Designing a minibinder for an oyster cystatin-A-like protein

The target is a cystatin-A-like protein from the oyster family, Ostreidae.

Target sequence: MVEVLQRDIKRKLPNGYYAGKPLPQFDAISFRTQVDFGMNYFIKVKTAPEMYIHVKIHRDRSHVARVRGVQVDKTLTEPIQAF

Starting binder, 88 residues: MEEEEEEEEELEELAKEMIEELKEKLKNVGGISKEEAEKIVRREIEAIKNGEDFDLEVDPEDPEASELMWILIGFAKKYDTKLLEILQ

A model of the two together, with the target as the first chain:
Amino acid sequence: MVEVLQRDIKRKLPNGYYAGKPLPQFDAISFRTQVDFGMNYFIKVKTAPEMYIHVKIHRDRSHVARVRGVQVDKTLTEPIQAF
Amino acid sequence: MEEEEEEEEELEELAKEMIEELKEKLKNVGGISKEEAEKIVRREIEAIKNGEDFDLEVDPEDPEASELMWILIGFAKKYDTKLLEILQ
Repeated sequence: MVEVLQRDIKRKLPNGYYAGKPLPQFDAISFRTQVDFGMNYFIKVKTAPEMYIHVKIHRDRSHVARVRGVQVDKTLTEPIQAF
Repeated sequence: MEEEEEEEEELEELAKEMIEELKEKLKNVGGISKEEAEKIVRREIEAIKNGEDFDLEVDPEDPEASELMWILIGFAKKYDTKLLEILQ
């Protein structure tokens, strides 16, 4: 389950992210949940030294979870904001 | 009247299940005490009850922190729907 989620997130990264090379890491640093007709999950992920992304996942009431979006070029200290 | 008592009993039973599963899932990544697990579970339940955000952070310098966090995300996904069913 976790491996499928990480794969789905990586597929949402823009073409050419990290020069198209394999990511050296994929570390979840923080996450935030939000009730919104089901659940939203926002995750800060470290993909390389000093490189972070924010990920939005929505799980609807039918238990299907989908990656809704990825914001690139985030910083460690930048707070996760709903998107 | 009986609906409120039944809801609280159902919620308490689910909370006990959540505590035990969290301990089990984290045993291979440093483990977690029952007290720590209960704290996390009760915070999540209260957040959903009140329509509030629930946050967790780990030390980005800790090499095991990522595996811990990914496990916690999967755990939250599993139980959030069950909690919403009880609280709705």

All structures and outcomes here are computed rather than measured, and may not reflect real binding.

Round 1 tries E57->L/E85->G, which probably leaves the binder holding the target less tightly. Binder E57 originally rests against target S30, and E85 grazes target H63. The variant cannot be placed reliably on the target, so there are no new contacts to explain the loss. The starting design remains the baseline.

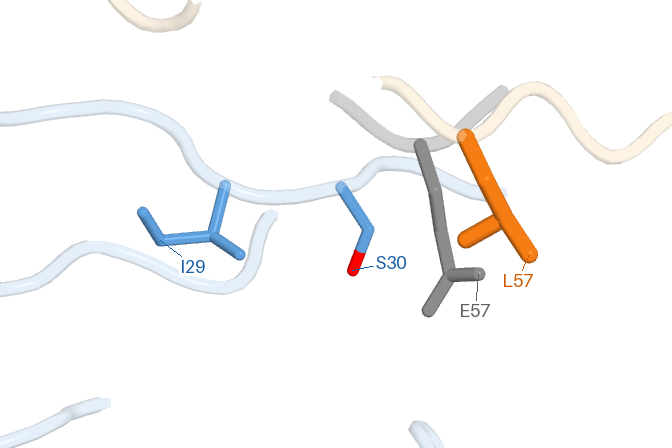
E57->L beside target I29 and S30, with the old side chain in gray, the new one in orange and target residues in blue. Each close-up shows one of several predicted models, with close polar atoms joined by dashes; the text goes by what most predictions agree on, which may be fewer bonds.

In round 2, with E44->F, predicted affinity rises sharply. The glutamate, in the binder's second helix, has no stable contact, and the phenylalanine only brushes target T33. Elsewhere, binder M69 gains contact with target I29 and binder A76 with target Y41, while two other contacts lapse. So light a touch hardly explains the gain; the ring may help settle the binder's own fold. This becomes the baseline.

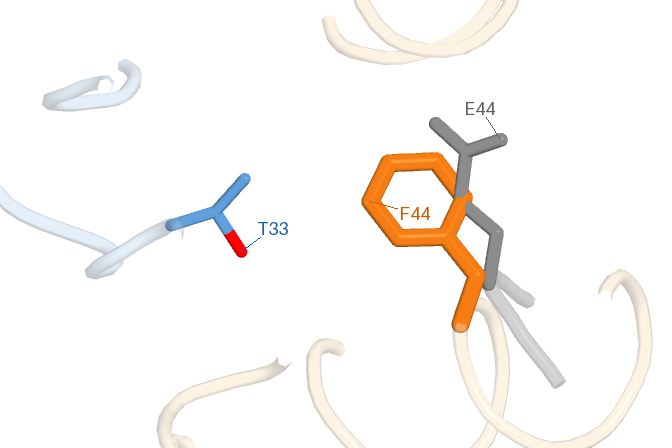
E44->F with target T33.

In round 3, D80->E is predicted to weaken binding greatly. Binder D80, in the third helix, lies against target M39, hydrogen-bonds to Y41 and forms a salt bridge with R59. Glutamate keeps the charge and adds one methylene, yet no dependable bound structure emerges. The inference is that reach matters here as well as charge. D80 stays.

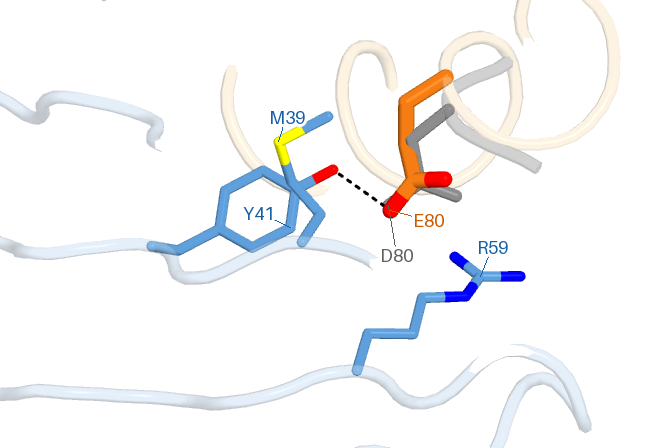
D80->E with target M39, Y41 and R59.

Round 4 brings F44->K/E57->D, and our model suggests that the pair severely hinders recognition of the target. Binder K44 hydrogen-bonds to target T33, and D57 still meets target S30. However, binder I48 loses target M39 and binder A76 loses target Y41. Removing the ring may undo the previous gain, though the changes are not separated. Neither is kept.

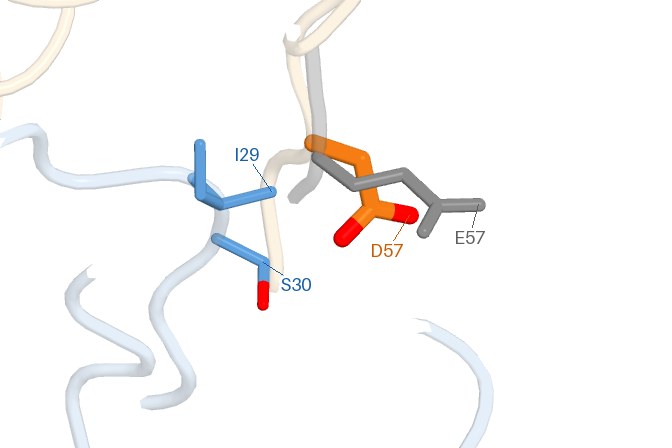
E57->D with target I29 and S30.

For round 5's E57->L/A76->P/D80->S variant, we'd expect weaker binding than the baseline's. The binder shifts: L57 moves from target S30 to I29 and L76, and binder P76 leaves target F31 and Y41 for H63. Binder S80 holds none of the aspartate's contacts. Proline disrupts helices and serine cannot form a salt bridge, so either could contribute. The baseline stands.

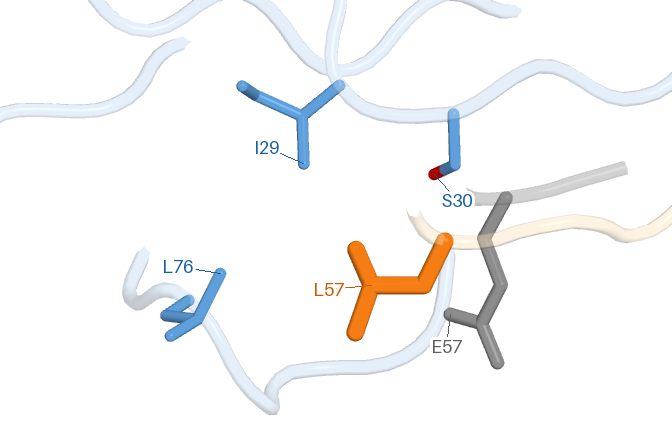
E57->L with target I29, S30 and L76.

Round 6 tests L56->K, and predicted affinity is about level with the baseline's. This position in the binder's strand pairs backbone to backbone with target F31 and lies against its ring. Lysine does both, presumably using the hydrocarbon portion of its side chain, though binder A76 loses touch with that ring. L56 is retained.

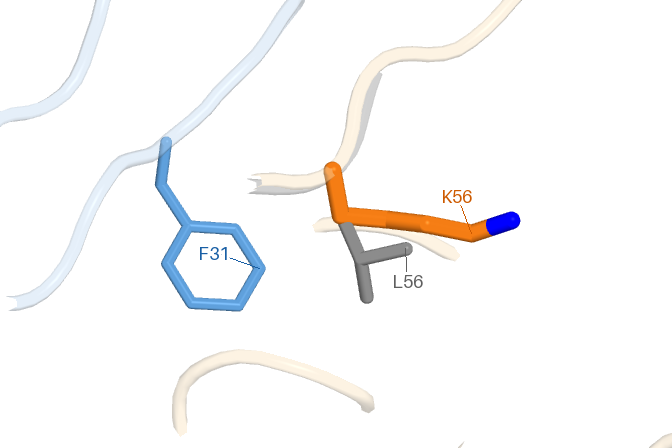
L56->K with target F31.

In round 7, I48->V/M69->H probably leaves the binder gripping far less tightly. Binder I48 contacts target M39, while binder M69 lies across the target strand from A28 to F31. The variant has no trustworthy placement. Shortening one hydrophobic side chain and making the other more polar could each loosen packing. Both are discarded.

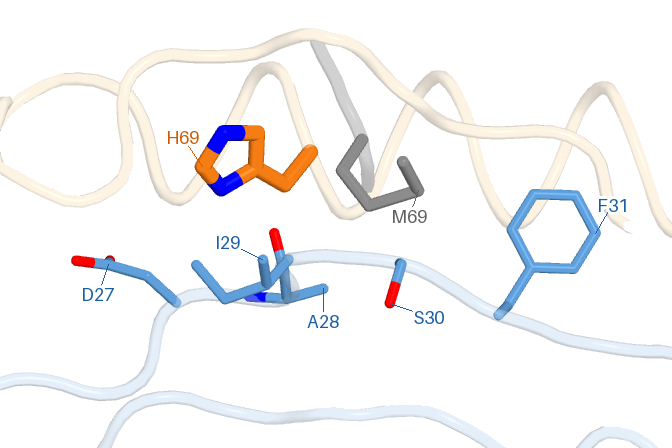
M69->H with target D27, A28, I29, S30 and F31.

For round 8's E20->P/V58->F/T81->N variant, computed affinity falls. Binder position 20 is away from the interface, although proline could disturb its helix, and N81 preserves threonine's hydrogen bond to target H63. Binder F58 loses valine's backbone pairing and packing with target I29, and binder F54 switches its backbone partner from target T33 to F31. The strand appears to slip out of register, perhaps because the ring does not fit. The baseline is unchanged.

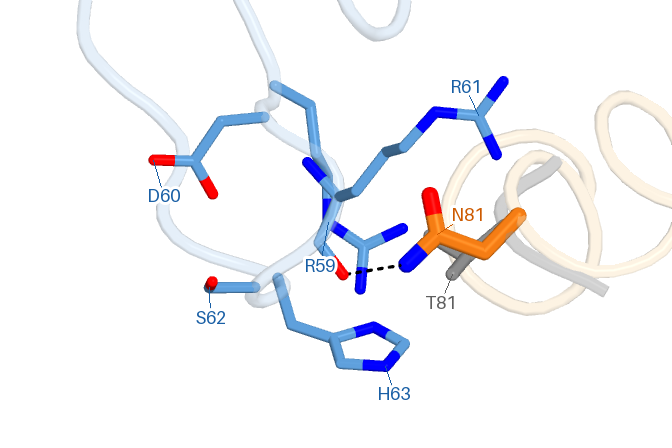
T81->N with the target stretch from R59 to H63.

With A76->M/D80->W/L84->W in round 9, modelled affinity drops steeply. Binder W80 touches target M39 and R59 but loses the salt bridge and the hydrogen bond to Y41. Binder W84 leaves target V35 and G38 for H63, and M76 keeps only target F31. The added bulk apparently cannot replace the lost polar contacts, and none of it is kept.

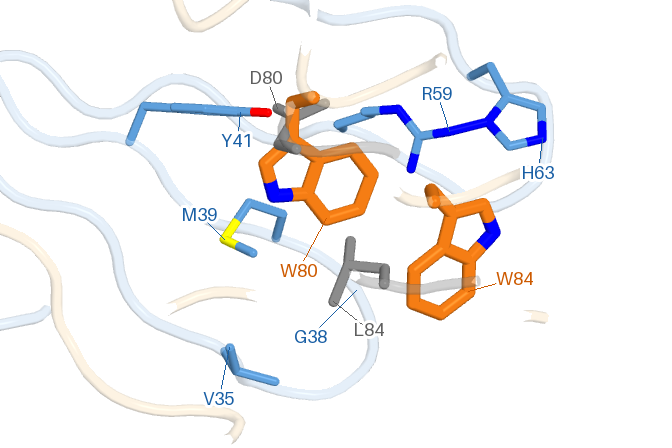
D80->W and L84->W with target V35, G38, M39, Y41, R59 and H63.

Round 10 introduces D53->T/I73->V/K77->R, which our model suggests strongly impairs recognition. Binder T53 gives up the salt bridge to target R32, and the smaller V73 still meets target F31 and I43. Binder R77 keeps lysine's contacts with target Y41 and R59 but puts its positive charge close to that arginine. Lost attraction and added repulsion are both plausible causes. The baseline holds.

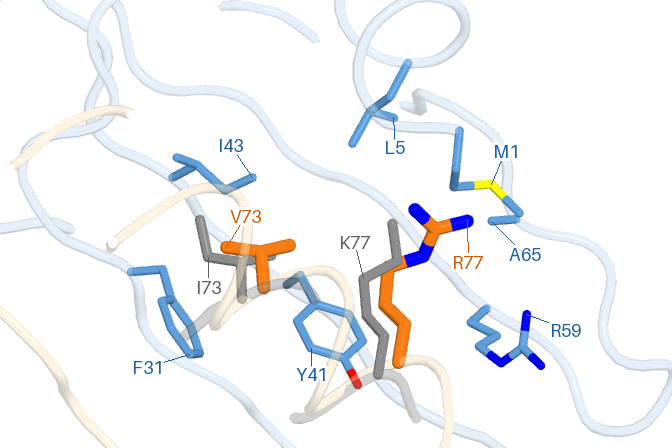
K77->R and I73->V with target L5, F31, Y41, I43 and R59.

For round 11's V58->L variant, we'd expect much weaker binding. Leucine keeps the backbone hydrogen bonding to target I29 but loses the side-chain packing. Valine branches right beside the backbone, which suits strands, and its compact shape seems to fit where neither leucine nor phenylalanine does. V58 stays.

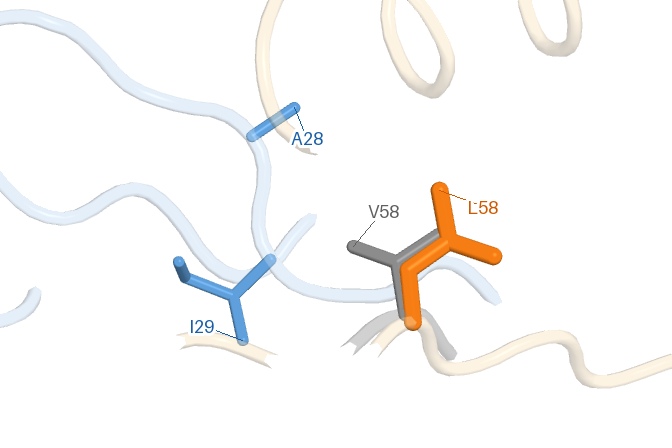
V58->L with target A28 and I29.

In round 12, F44->I/F54->K/S66->T is predicted to cost a great deal of affinity. Binder I44 no longer touches target T33. Binder K54 hydrogen-bonds to T33, but phenylalanine's backbone pairing there and its packing on target F31 are gone. Binder T66 retains target D27, while its hydrogen bond to the target backbone moves from A28 to F26. Losing two aromatic rings may be the problem, though no change is isolated. All are dropped.

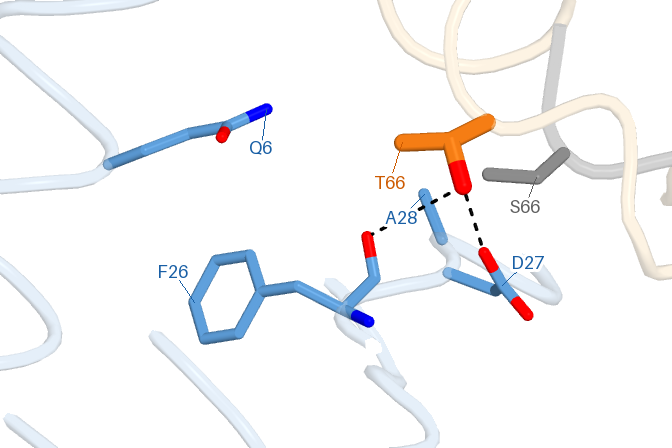
S66->T with target Q6, F26, D27 and A28.

Round 13 tries A65->G/M69->I/K77->M, which probably tightens binding. Binder G65 skims target A28 as alanine did, and I69 covers most of methionine's patch. Binder M77 keeps target Y41 and R59 and also reaches M1 and L5. A neutral, flexible chain plausibly suits these hydrophobic neighbours and avoids placing a positive charge by target R59, although the credit belongs to the trio. All three enter the baseline.

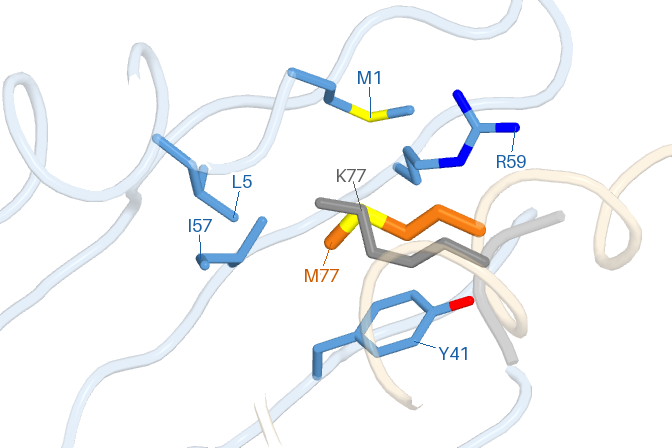
K77->M with target M1, L5, Y41, I57 and R59.

For round 14's P60->Q/M77->V variant, predicted affinity declines. Binder Q60 keeps proline's contact with target L76 and adds hydrogen bonds to target K46 and Y52. The shorter V77 still touches target Y41 and R59 but loses M1 and L5. That lost reach, or the loss of proline's stiffness in the loop, may outweigh the new bonds. Neither is adopted.

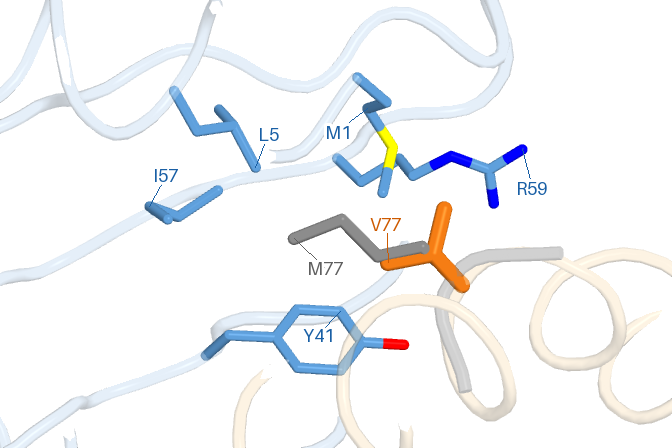
M77->V with target M1, L5, Y41, I57 and R59.

With D55->W/S66->W/M77->W in round 15, computed affinity plunges. Binder W55 lies against target R32 without the aspartate's salt bridge, and W66 loses serine's hydrogen bond to the backbone of target A28. Binder W77 reaches target I57 and A65 but no longer packs against Y41. Touching more residues need not mean a better fit, and the baseline stays.

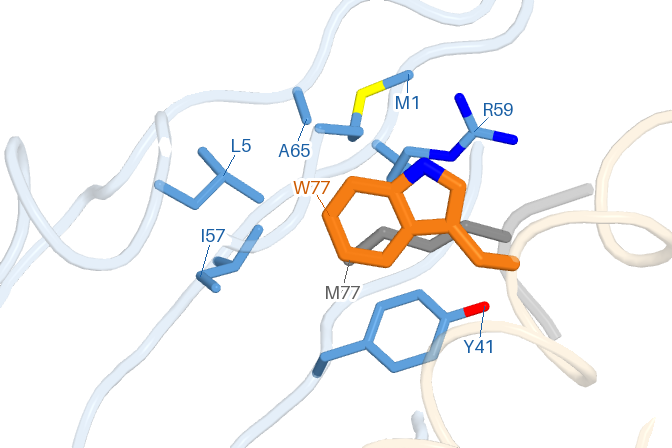
M77->W with target M1, L5, Y41, I57, R59 and A65.

Round 16 tests D55->E/A76->L, and our model suggests that it enhances recognition. Binder E55 preserves the salt bridge to target R32, while binder L76 trades alanine's contacts with target Y41 for packing on F31. Binder F44, D53 and F54 also gain contacts with target T33. Better cover of the F31 ring, a longer acid, or both may be responsible. The pair joins the baseline.

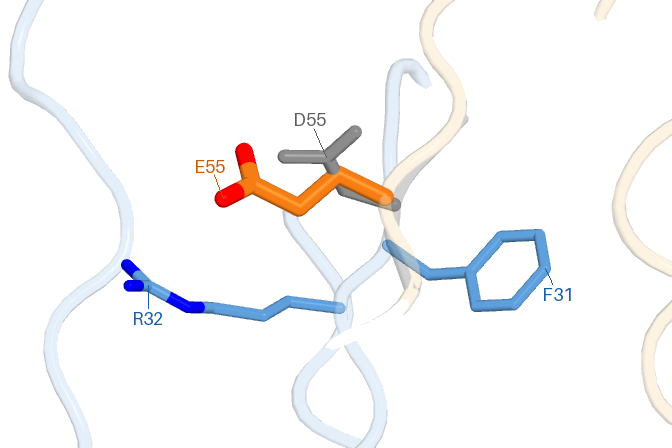
D55->E with target F31 and R32.

For round 17's L56->V/V58->L variant, we'd expect weaker binding than the baseline's. Binder V56 keeps leucine's contacts with target F31, but L58 again pairs with the backbone of target I29 without packing against it. Round 11 makes position 58 the likelier cause. Both changes are set aside.

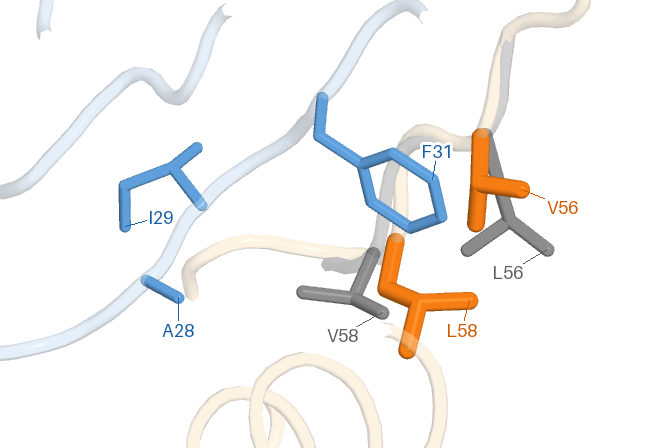
L56->V and V58->L with target A28, I29 and F31.

In round 18, E57->K/S66->G/L84->F probably loosens binding substantially. Binder K57 still meets target S30, and F84 keeps leucine's contacts with target V35, G38 and M39. Binder G66 only grazes target D27 and A28, losing serine's hydrogen bond. That loss may matter, as may glycine's flexibility in a helix or the charge reversal at 57. The baseline remains.

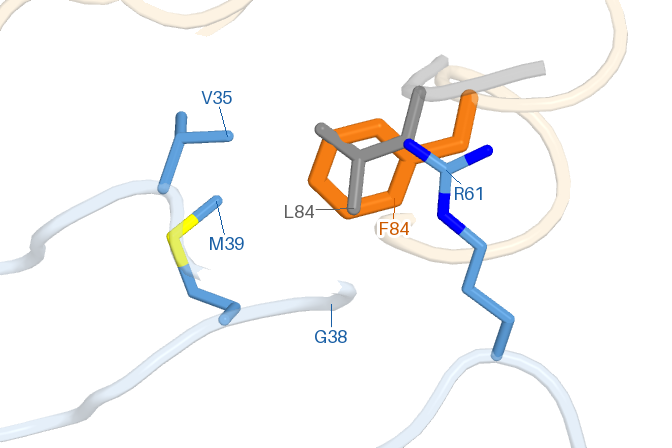
L84->F with target V35, G38, M39 and R61.

With E57->S in round 19, predicted affinity holds about steady. Serine makes only glancing contact with target I29 and S30, so glutamate's packing on S30 appears dispensable. This suggests that earlier losses involving position 57 came from the particular replacements or their companion changes. E57 is retained.

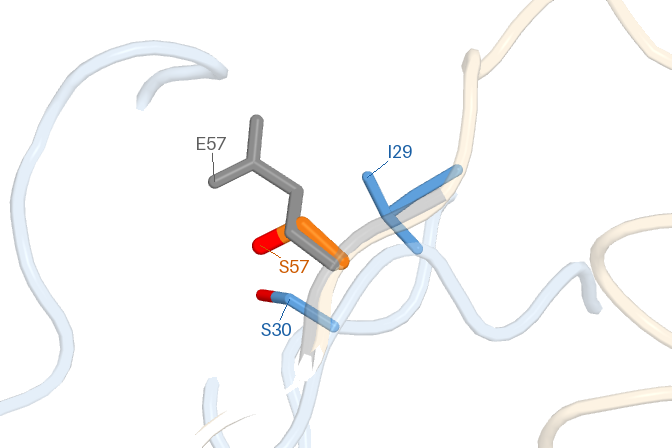
E57->S with target I29 and S30.

The best design is the round 16 baseline, carrying E44->F/D55->E/A65->G/M69->I/A76->L/K77->M. It is predicted to bind far better than the starting design, with a confidently modelled interface.

Final binder: MEEEEEEEEELEELAKEMIEELKEKLKNVGGISKEEAEKIVRRFIEAIKNGEDFELEVDPEDPEGSELIWILIGFLMKYDTKLLEILQ

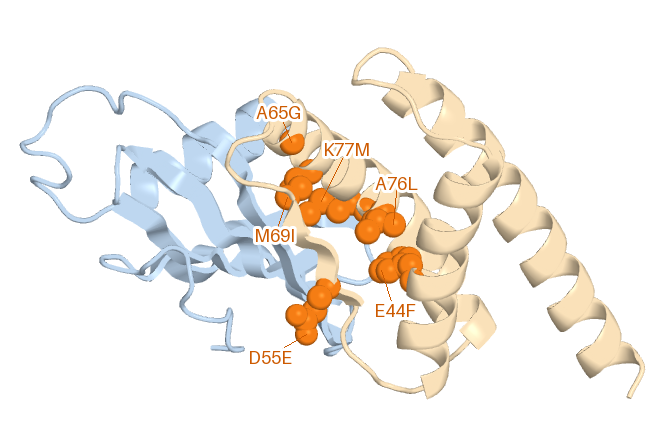
The whole final complex, with the target in pale blue, the binder in pale orange and side chains that differ from the start as orange spheres.

The predictions favor a binder whose strand pairs with target I29, F31 and T33 through binder positions 58, 56 and 54. Compact valine suits 58, position 56 accepts leucine or lysine, and 57 tolerates serine. Phenylalanine at 44 gives the clearest single predicted gain. Hydrophobic binder residues F54, I69, L72, I73 and L76 surround target F31, while I48 and L84 cover target V35 and M39. Binder W70, never varied, sits against target V2, F26 and V45, and a long, neutral, flexible methionine at 77 reaches target L5 and Y41.

The favored polar contacts are acids at binder 53 and 55 for target R32, aspartate at 80 for target Y41 and R59, and a small serine at 66 for the backbone of target A28. The predictions argue against enlarging V58 or lengthening D80. Less directly, since these changes came in groups, they also discourage positive charge beside target R59, proline within helices, and tryptophan in place of a salt bridge or hydrogen bond.